The target was a protein from Planctomycetota annotated as containing an aminomethyltransferase folate-binding domain, and the sequence used may be only one domain of it.

Target sequence: MVEIKLMHKSPFNVVHQKLDANFGIFDGWSLPADFGDTGAESKALSESCAVVDLCSFGRIQISGKAAKETINTLFSAENGKIRPDSWAWAKPIDYNGKTLCRIFRLNGGYTLLTQPSQTDSLCQWVQSAAEEGVSVTNVTNKTAMLGLYGPKAFDSMRGVLPFDIDHLDTGDVEKISFMMLSFTLLRGSWLDTEGLELICPAAAGPLAAGAVAKYRHKHNITPAGMDSLRRAIQQHHE

Starting binder, a 114-residue nanobody (VHH): QVQLVETGGGLVQPGGSLRLSCTASGFSKRPSVMTWYRQAPGKQRELVAVIDDRTGYINYTDSVRGRFTISRDNTKNMVYLQMNSLKPEDTAVYYCNVNNRDSWGQGTQVTVSS

This is the structural model for those sequences.
Amino acid sequence: MVEIKLMHKSPFNVVHQKLDANFGIFDGWSLPADFGDTGAESKALSESCAVVDLCSFGRIQISGKAAKETINTLFSAENGKIRPDSWAWAKPIDYNGKTLCRIFRLNGGYTLLTQPSQTDSLCQWVQSAAEEGVSVTNVTNKTAMLGLYGPKAFDSMRGVLPFDIDHLDTGDVEKISFMMLSFTLLRGSWLDTEGLELICPAAAGPLAAGAVAKYRHKHNITPAGMDSLRRAIQQHHE
Amino acid sequence: QVQLVETGGGLVQPGGSLRLSCTASGFSKRPSVMTWYRQAPGKQRELVAVIDDRTGYINYTDSVRGRFTISRDNTKNMVYLQMNSLKPEDTAVYYCNVNNRDSWGQGTQVTVSS
Repeated sequence: MVEIKLMHKSPFNVVHQKLDANFGIFDGWSLPADFGDTGAESKALSESCAVVDLCSFGRIQISGKAAKETINTLFSAENGKIRPDSWAWAKPIDYNGKTLCRIFRLNGGYTLLTQPSQTDSLCQWVQSAAEEGVSVTNVTNKTAMLGLYGPKAFDSMRGVLPFDIDHLDTGDVEKISFMMLSFTLLRGSWLDTEGLELICPAAAGPLAAGAVAKYRHKHNITPAGMDSLRRAIQQHHE
Repeated sequence: QVQLVETGGGLVQPGGSLRLSCTASGFSKRPSVMTWYRQAPGKQRELVAVIDDRTGYINYTDSVRGRFTISRDNTKNMVYLQMNSLKPEDTAVYYCNVNNRDSWGQGTQVTVSS
């Protein structure tokens, strides 16, 4: 049974308040619309490094013995099949409507990444077509997701993270353990620029976002809101 | 400094009506997301209604949909909650909030009892 929530609150909300965000409701989520200067935020996304809240983007876990077959039947992945420890752009086969999806493969399981408005419909579509023994779980509200986007994002995140990321190539996905918490790192973005993305348990969200907020000036990281991010995604995929 | 002042609570019989008001002050910019929460004794604070002035978005929790109406005064940074057909389970302290902040006023008590 799907519980309809009146308004989703980002795990990063305490940091957004500290940064004095101007809020709006986006696909049922209360998120920063901007942080005071949408021009500068858009410029950071294209020319330097912006940090963005990705919590409203769907995360759907697909696992079980037949998960690989289910994924390969339901989705056409860019460059063929999805390699271990990687992500790819993916298009659902015979799905009604325009979509923008990514899938990553990690530790024998798959995670579908969706646009916020398409999470529920794609989750139901995969559930209806999945073979017996395949688990399809929407973990969007159980996890938090943060992105650093822009041509300088990888170098800026290197300055913030307490562990080495130099081995990550574009398209790589890696699970990292830190202080008894499990994090997923993806090298990529929803845009055509460089990006590094972090997925963690929702409860760890304030720690992750707080670290970026603490060191952002030192590493030239600009907080960017949904107005700038959504425009950039739209421009990239038109 | 941000200040939130809730008024309009009281004792009312089942089936009655109340109108809550919230004055929000101390903002450098007019807030766009305004909300009402409530907290019954021994329970966690729950979201009741939300309005986003940027888009005109309005939504309600299922238990009050059709009975409560959130609205706002664009000129005064005020938000209202019109509560009709009140039930004993609506008994709670009601709080407003703006821009999803983690700061709260004193709230206003609503008691629905025969």

The site lay mostly near the target's N-terminus. It comprised strand residues N22 to F26, S30, A33 and D34, helical residues including L6, N13, Q17 and the more distant D227, and loop residues such as M7, K9 and D20. Numbering is sequential along each chain and follows no antibody scheme.

Nothing was measured in a laboratory: all structures and effects came from computational prediction. Each candidate carried one or two replacements in the binder and was compared with the parent sequence, the best design up to that point.

P31H, in CDR1, raised predicted affinity. Proline had made no steady contact, and histidine only grazed target N22 and F23. Elsewhere, binder K29 gained contact with target D20, while binder S32 and Y57 lost hydrogen bonds to the target backbone. These shifts did not clearly explain the gain, although removing proline frees a backbone NH and may have let the loop settle against the strand. P31H was carried forward.

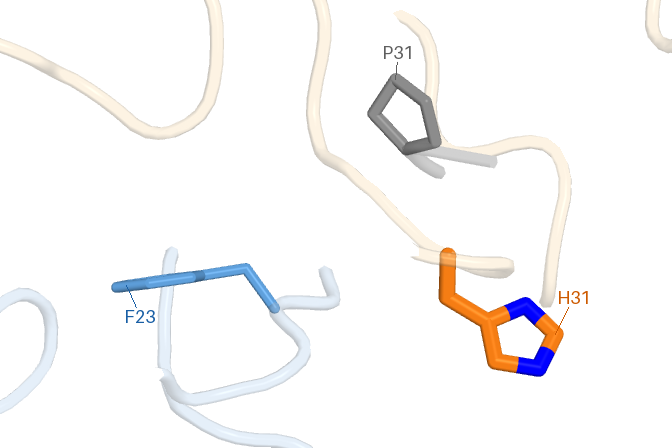
P31H near target F23, with the old side chain in gray, the new one in orange and target residues in blue. In every panel, a dashed line is a polar contact in that particular model; a bond that most other predictions lack is treated as absent in the text.

Predicted affinity rose with K29S+S32V, both in CDR1. Lysine had formed a salt bridge and a hydrogen bond with target D20 and rested against N22, whereas serine bonded to the backbone of target A21. Valine, like the serine it replaced, only brushed target F23. Binder R30 gained packing and a backbone hydrogen bond with target N22, and binder V50 met target M7. A closer fit along the strand may have outweighed the lost charge pair, but neither replacement could be credited alone. Both entered the parent sequence.

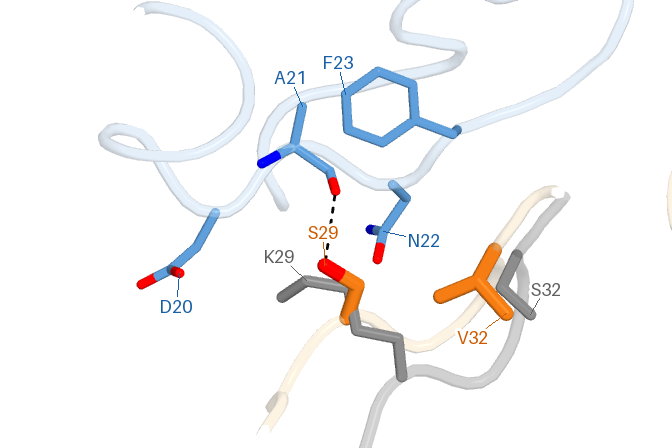
K29S+S32V with target D20, A21, N22 and F23.

D52N+Y57P, in CDR2, lowered predicted affinity sharply, and the complex could not be modelled reliably. In the parent sequence, D52 lay against target G24 and I25 and hydrogen-bonded to the I25 backbone. Binder Y57 also leaned on I25 and bonded to the backbone of target L6. The pair thus altered two neighboring anchors at once and was discarded.

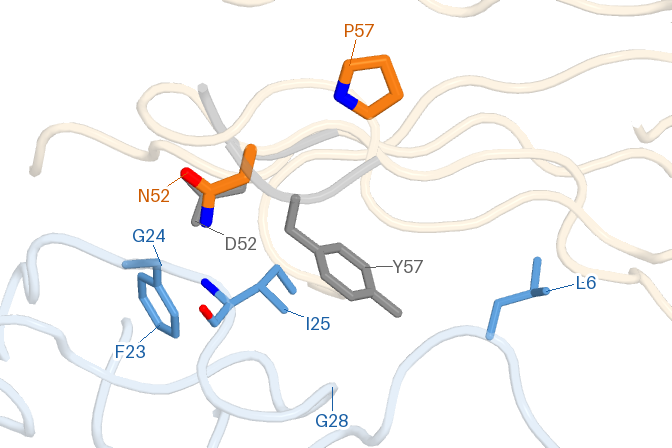
D52N+Y57P laid onto the parent sequence's pose, with target L6, F23, G24, I25 and G28.

D52N alone also caused a large fall in predicted affinity. Asparagine bonded to the backbone of target F23, giving up the contacts with G24 and I25. The two side chains are nearly the same size, so the site probably favored the charged carboxylate, a strong acceptor for a backbone NH. This replacement could by itself account for a large loss in the preceding pair. D52 was retained.

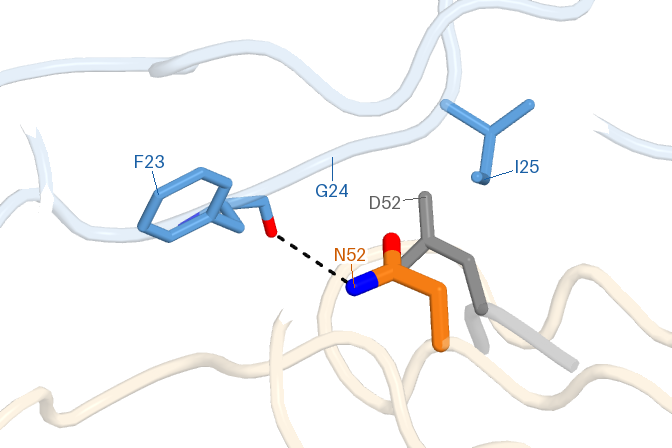
D52N with target F23, G24 and I25.

With T35V, in CDR1, predicted affinity fell. Valine touched target M7 just as threonine had, but binder N100 lost its own contact with M7. Because the replacement exchanges a hydroxyl for a methyl group, the hydroxyl may have helped position nearby binder residues. Threonine stayed.

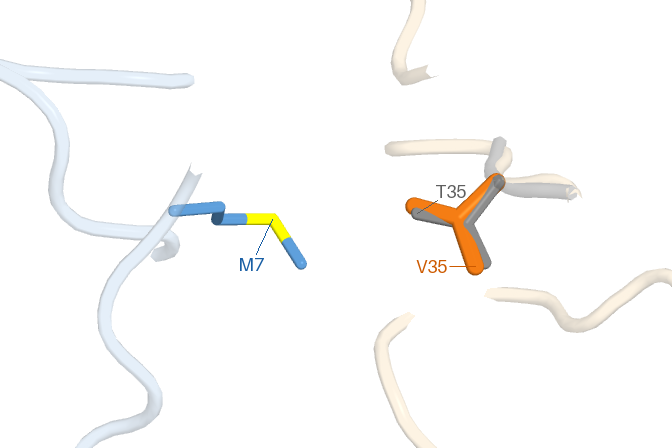
T35V beside target M7.

H31M+V50Q reduced predicted affinity greatly and left the binder's placement uncertain. In the parent sequence, H31 by now shared a backbone-to-backbone hydrogen bond with target F23, and V50 in CDR2 lay against target M7. Methionine could in principle keep a backbone bond, while glutamine would bring a longer, polar group to a hydrophobic patch. The two effects were not separated, and neither replacement was kept.

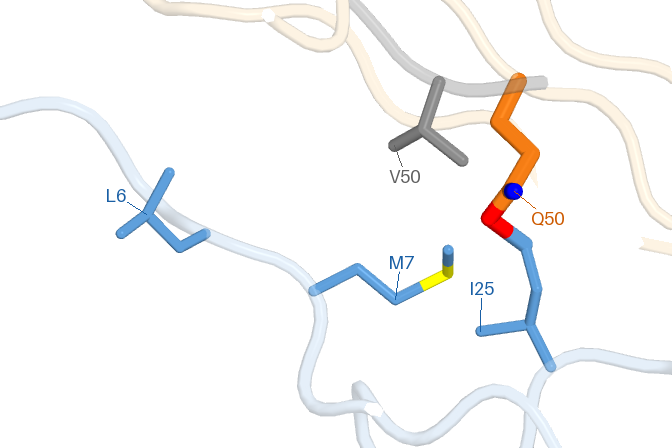
V50Q with target L6, M7 and I25.

Predicted affinity declined with R30L+T55A. In CDR1, leucine kept the backbone hydrogen bond to target N22 but lost arginine's packing there and its salt bridge with target D34. In CDR2, alanine gave up threonine's faint contact with target I25. The salt bridge was a plausible cause, though the pair did not isolate it. The parent sequence was unchanged.

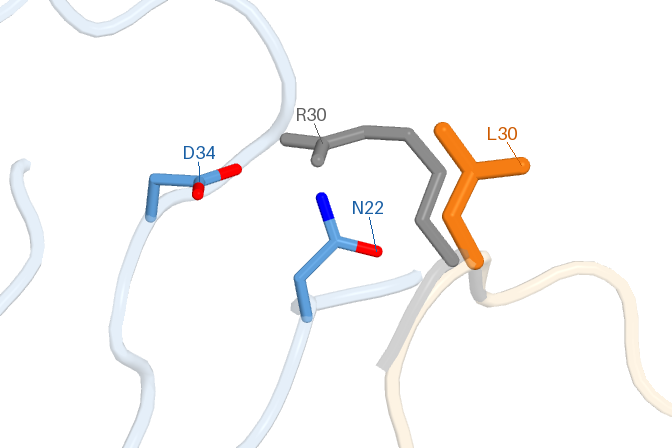
R30L with target N22 and D34.

V32F+D52N produced a steep fall in predicted affinity, with no dependable model of the complex. Binder V32 had only skimmed target F23, while D52 had held G24 and I25. Since D52N alone had already caused a large loss, the candidate revealed little about phenylalanine except that it did not compensate. It was dropped.

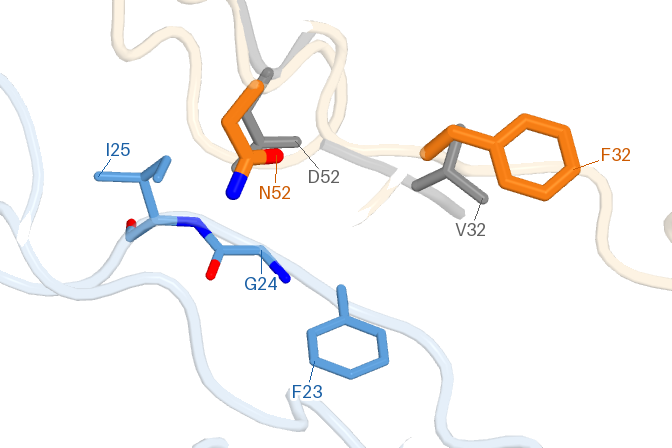
V32F+D52N laid onto the parent sequence's pose, with target F23, G24 and I25.

For R54L+N99T, predicted affinity fell far below that of the parent sequence, and the binding mode was unresolved. R54 in CDR2 had touched target A33 and formed a salt bridge with D227, which leucine cannot make. N99 in CDR3 had rested on target F23 and bonded through its backbone to N13 and Q17, an arrangement that a β-branched threonine might distort. Either could have been responsible, and both were rejected.

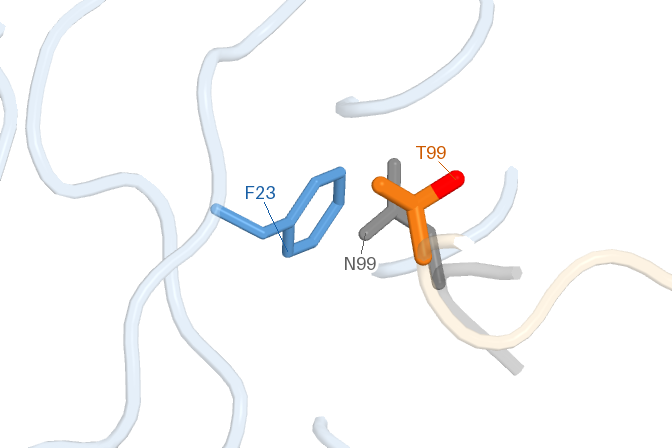
N99T beside target F23.

N100Q, in CDR3, increased predicted affinity. Glutamine kept asparagine's packing against target M7 and K9 and its backbone hydrogen bond to K9, but lacked the bonds to target N13 and S30 in this model. The contacts therefore did not explain the gain, although the extra methylene may have allowed a more relaxed fit. N100Q joined the parent sequence.

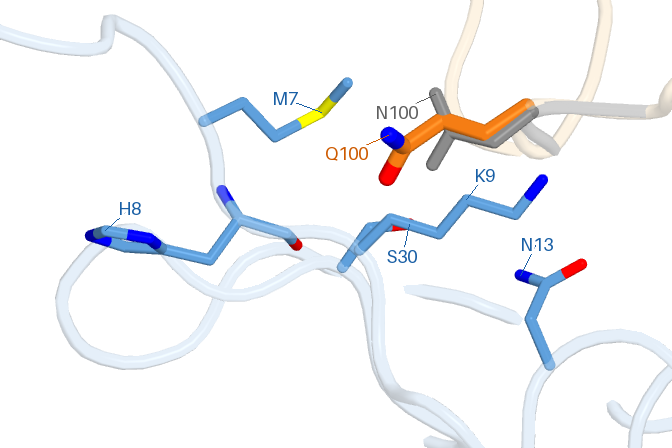
N100Q with target M7, H8, K9, N13 and S30.

Y57M lowered predicted affinity. Methionine lay against target I25 as tyrosine had, while contact with target M7 passed from binder T35 to binder V33. A flexible chain may have supported this edge of the interface less well than a flat, rigid ring. Tyrosine was kept.

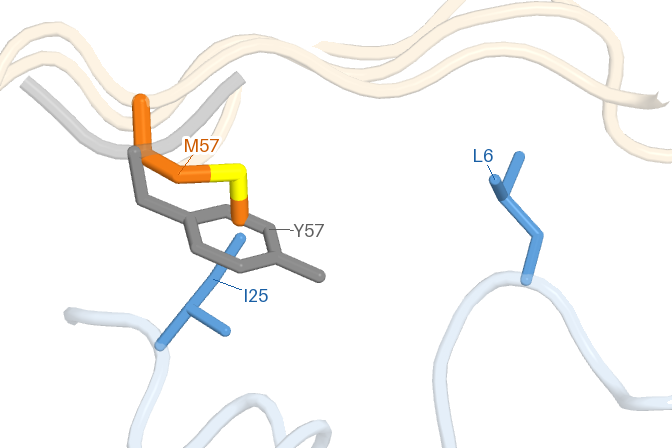
Y57M with target L6 and I25.

Predicted affinity also fell with Y57L. Leucine scarcely reached target I25, and the M7 contact again shifted from binder T35 to V33. Together with the methionine result, this suggested that hydrophobicity alone was insufficient at position 57. The parent sequence stood.

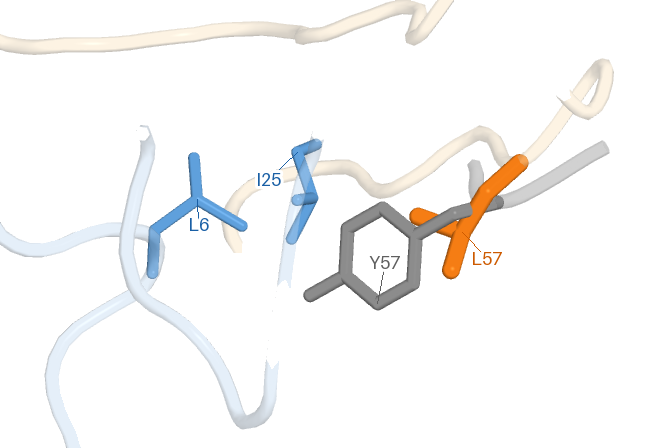
Y57L with target L6 and I25.

R54Y brought a rise in predicted affinity. Tyrosine kept the contact with target A33 and traded the D227 salt bridge for packing and a hydrogen bond with the same residue. Neighboring binder T55 gained a bond to the backbone of target I25 and contact with F26, while binder H31 lost a backbone bond to target N22. The ring apparently supplied more packing surface while still offering D227 a donor, so a positive charge was not required. R54Y was adopted.

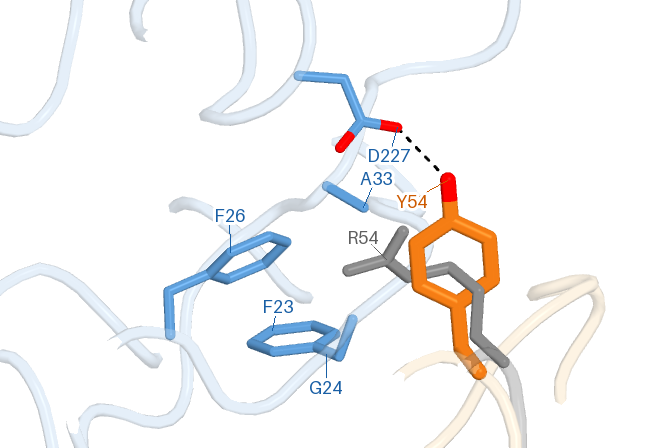
R54Y with target F23, G24, F26, A33 and D227.

Predicted affinity dropped with R30D. Aspartate preserved both the packing and the backbone hydrogen bond with target N22, but the salt bridge to target D34 disappeared. That loss, perhaps compounded by repulsion between the two carboxylates, was the likely cause and agreed with the R30L+T55A result. Arginine remained.

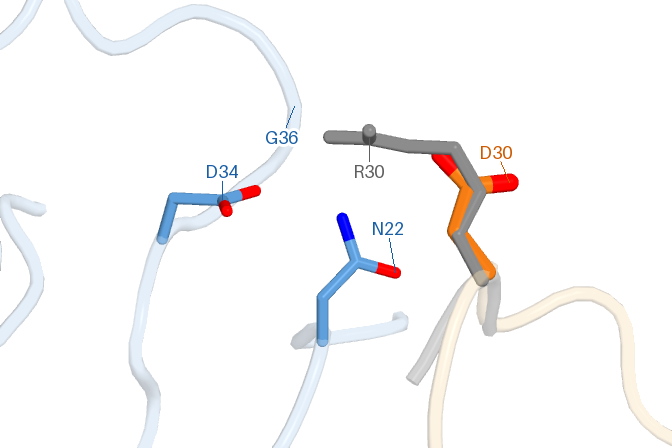
R30D with target N22, D34 and G36.

Y57A caused a large fall in predicted affinity. Tyrosine had rested on target I25 and bonded to the L6 backbone, whereas alanine made no lasting contact. Binder T55 also lost its hold on target I25 and F26. The loss exceeded those with methionine and leucine, suggesting that bulk here supported the neighboring CDR2 contacts and that tyrosine did so best. Y57A was not kept.

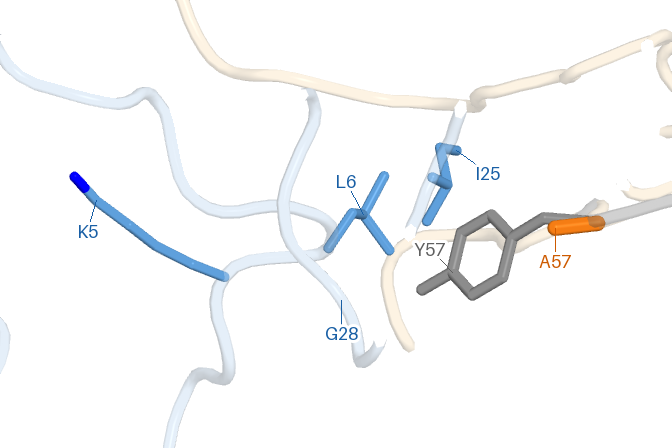
Y57A with target K5, L6, I25 and G28.

The best design overall combined K29S+P31H+S32V+R54Y+N100Q. Its predicted affinity was far above that of the starting binder, and its interface was modelled with confidence.

Final sequence: QVQLVETGGGLVQPGGSLRLSCTASGFSSRHVVMTWYRQAPGKQRELVAVIDDYTGYINYTDSVRGRFTISRDNTKNMVYLQMNSLKPEDTAVYYCNVNQRDSWGQGTQVTVSS

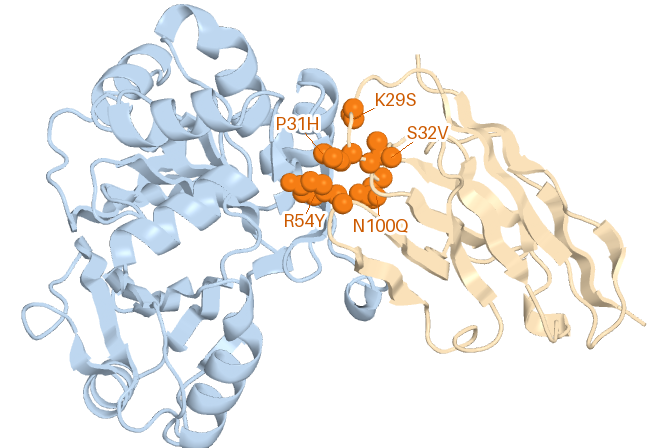
The whole final complex, with the target in pale blue, the binder in pale orange and side chains that differ from the start as orange spheres.

The predictions favored a binder that followed the target backbone from A21 to I25, using hydrogen bonds from S29, H31, D52 and T55, with V33 covering target F23 to I25. Aspartate at binder position 52 and tyrosine at 57 had the strongest support. Target D34 favored arginine at binder position 30, while target A33 and D227 favored tyrosine over arginine at 54. The hydrophobic patch at target L6 and M7 was covered by binder T35, L47, V50, N59 and T61. In CDR3, glutamine was preferred at 100, meeting target M7, K9 and S30, while binder N99 and R101 engaged target Q17 and binder D102 paired with target K9.

The predictions disfavored proline at binder position 31, asparagine at 52, alanine, leucine or methionine at 57, an acidic residue at 30 and valine at 35. H31M+V50Q and R54L+N99T were also unfavorable, but the evidence applied only to each pair as a whole.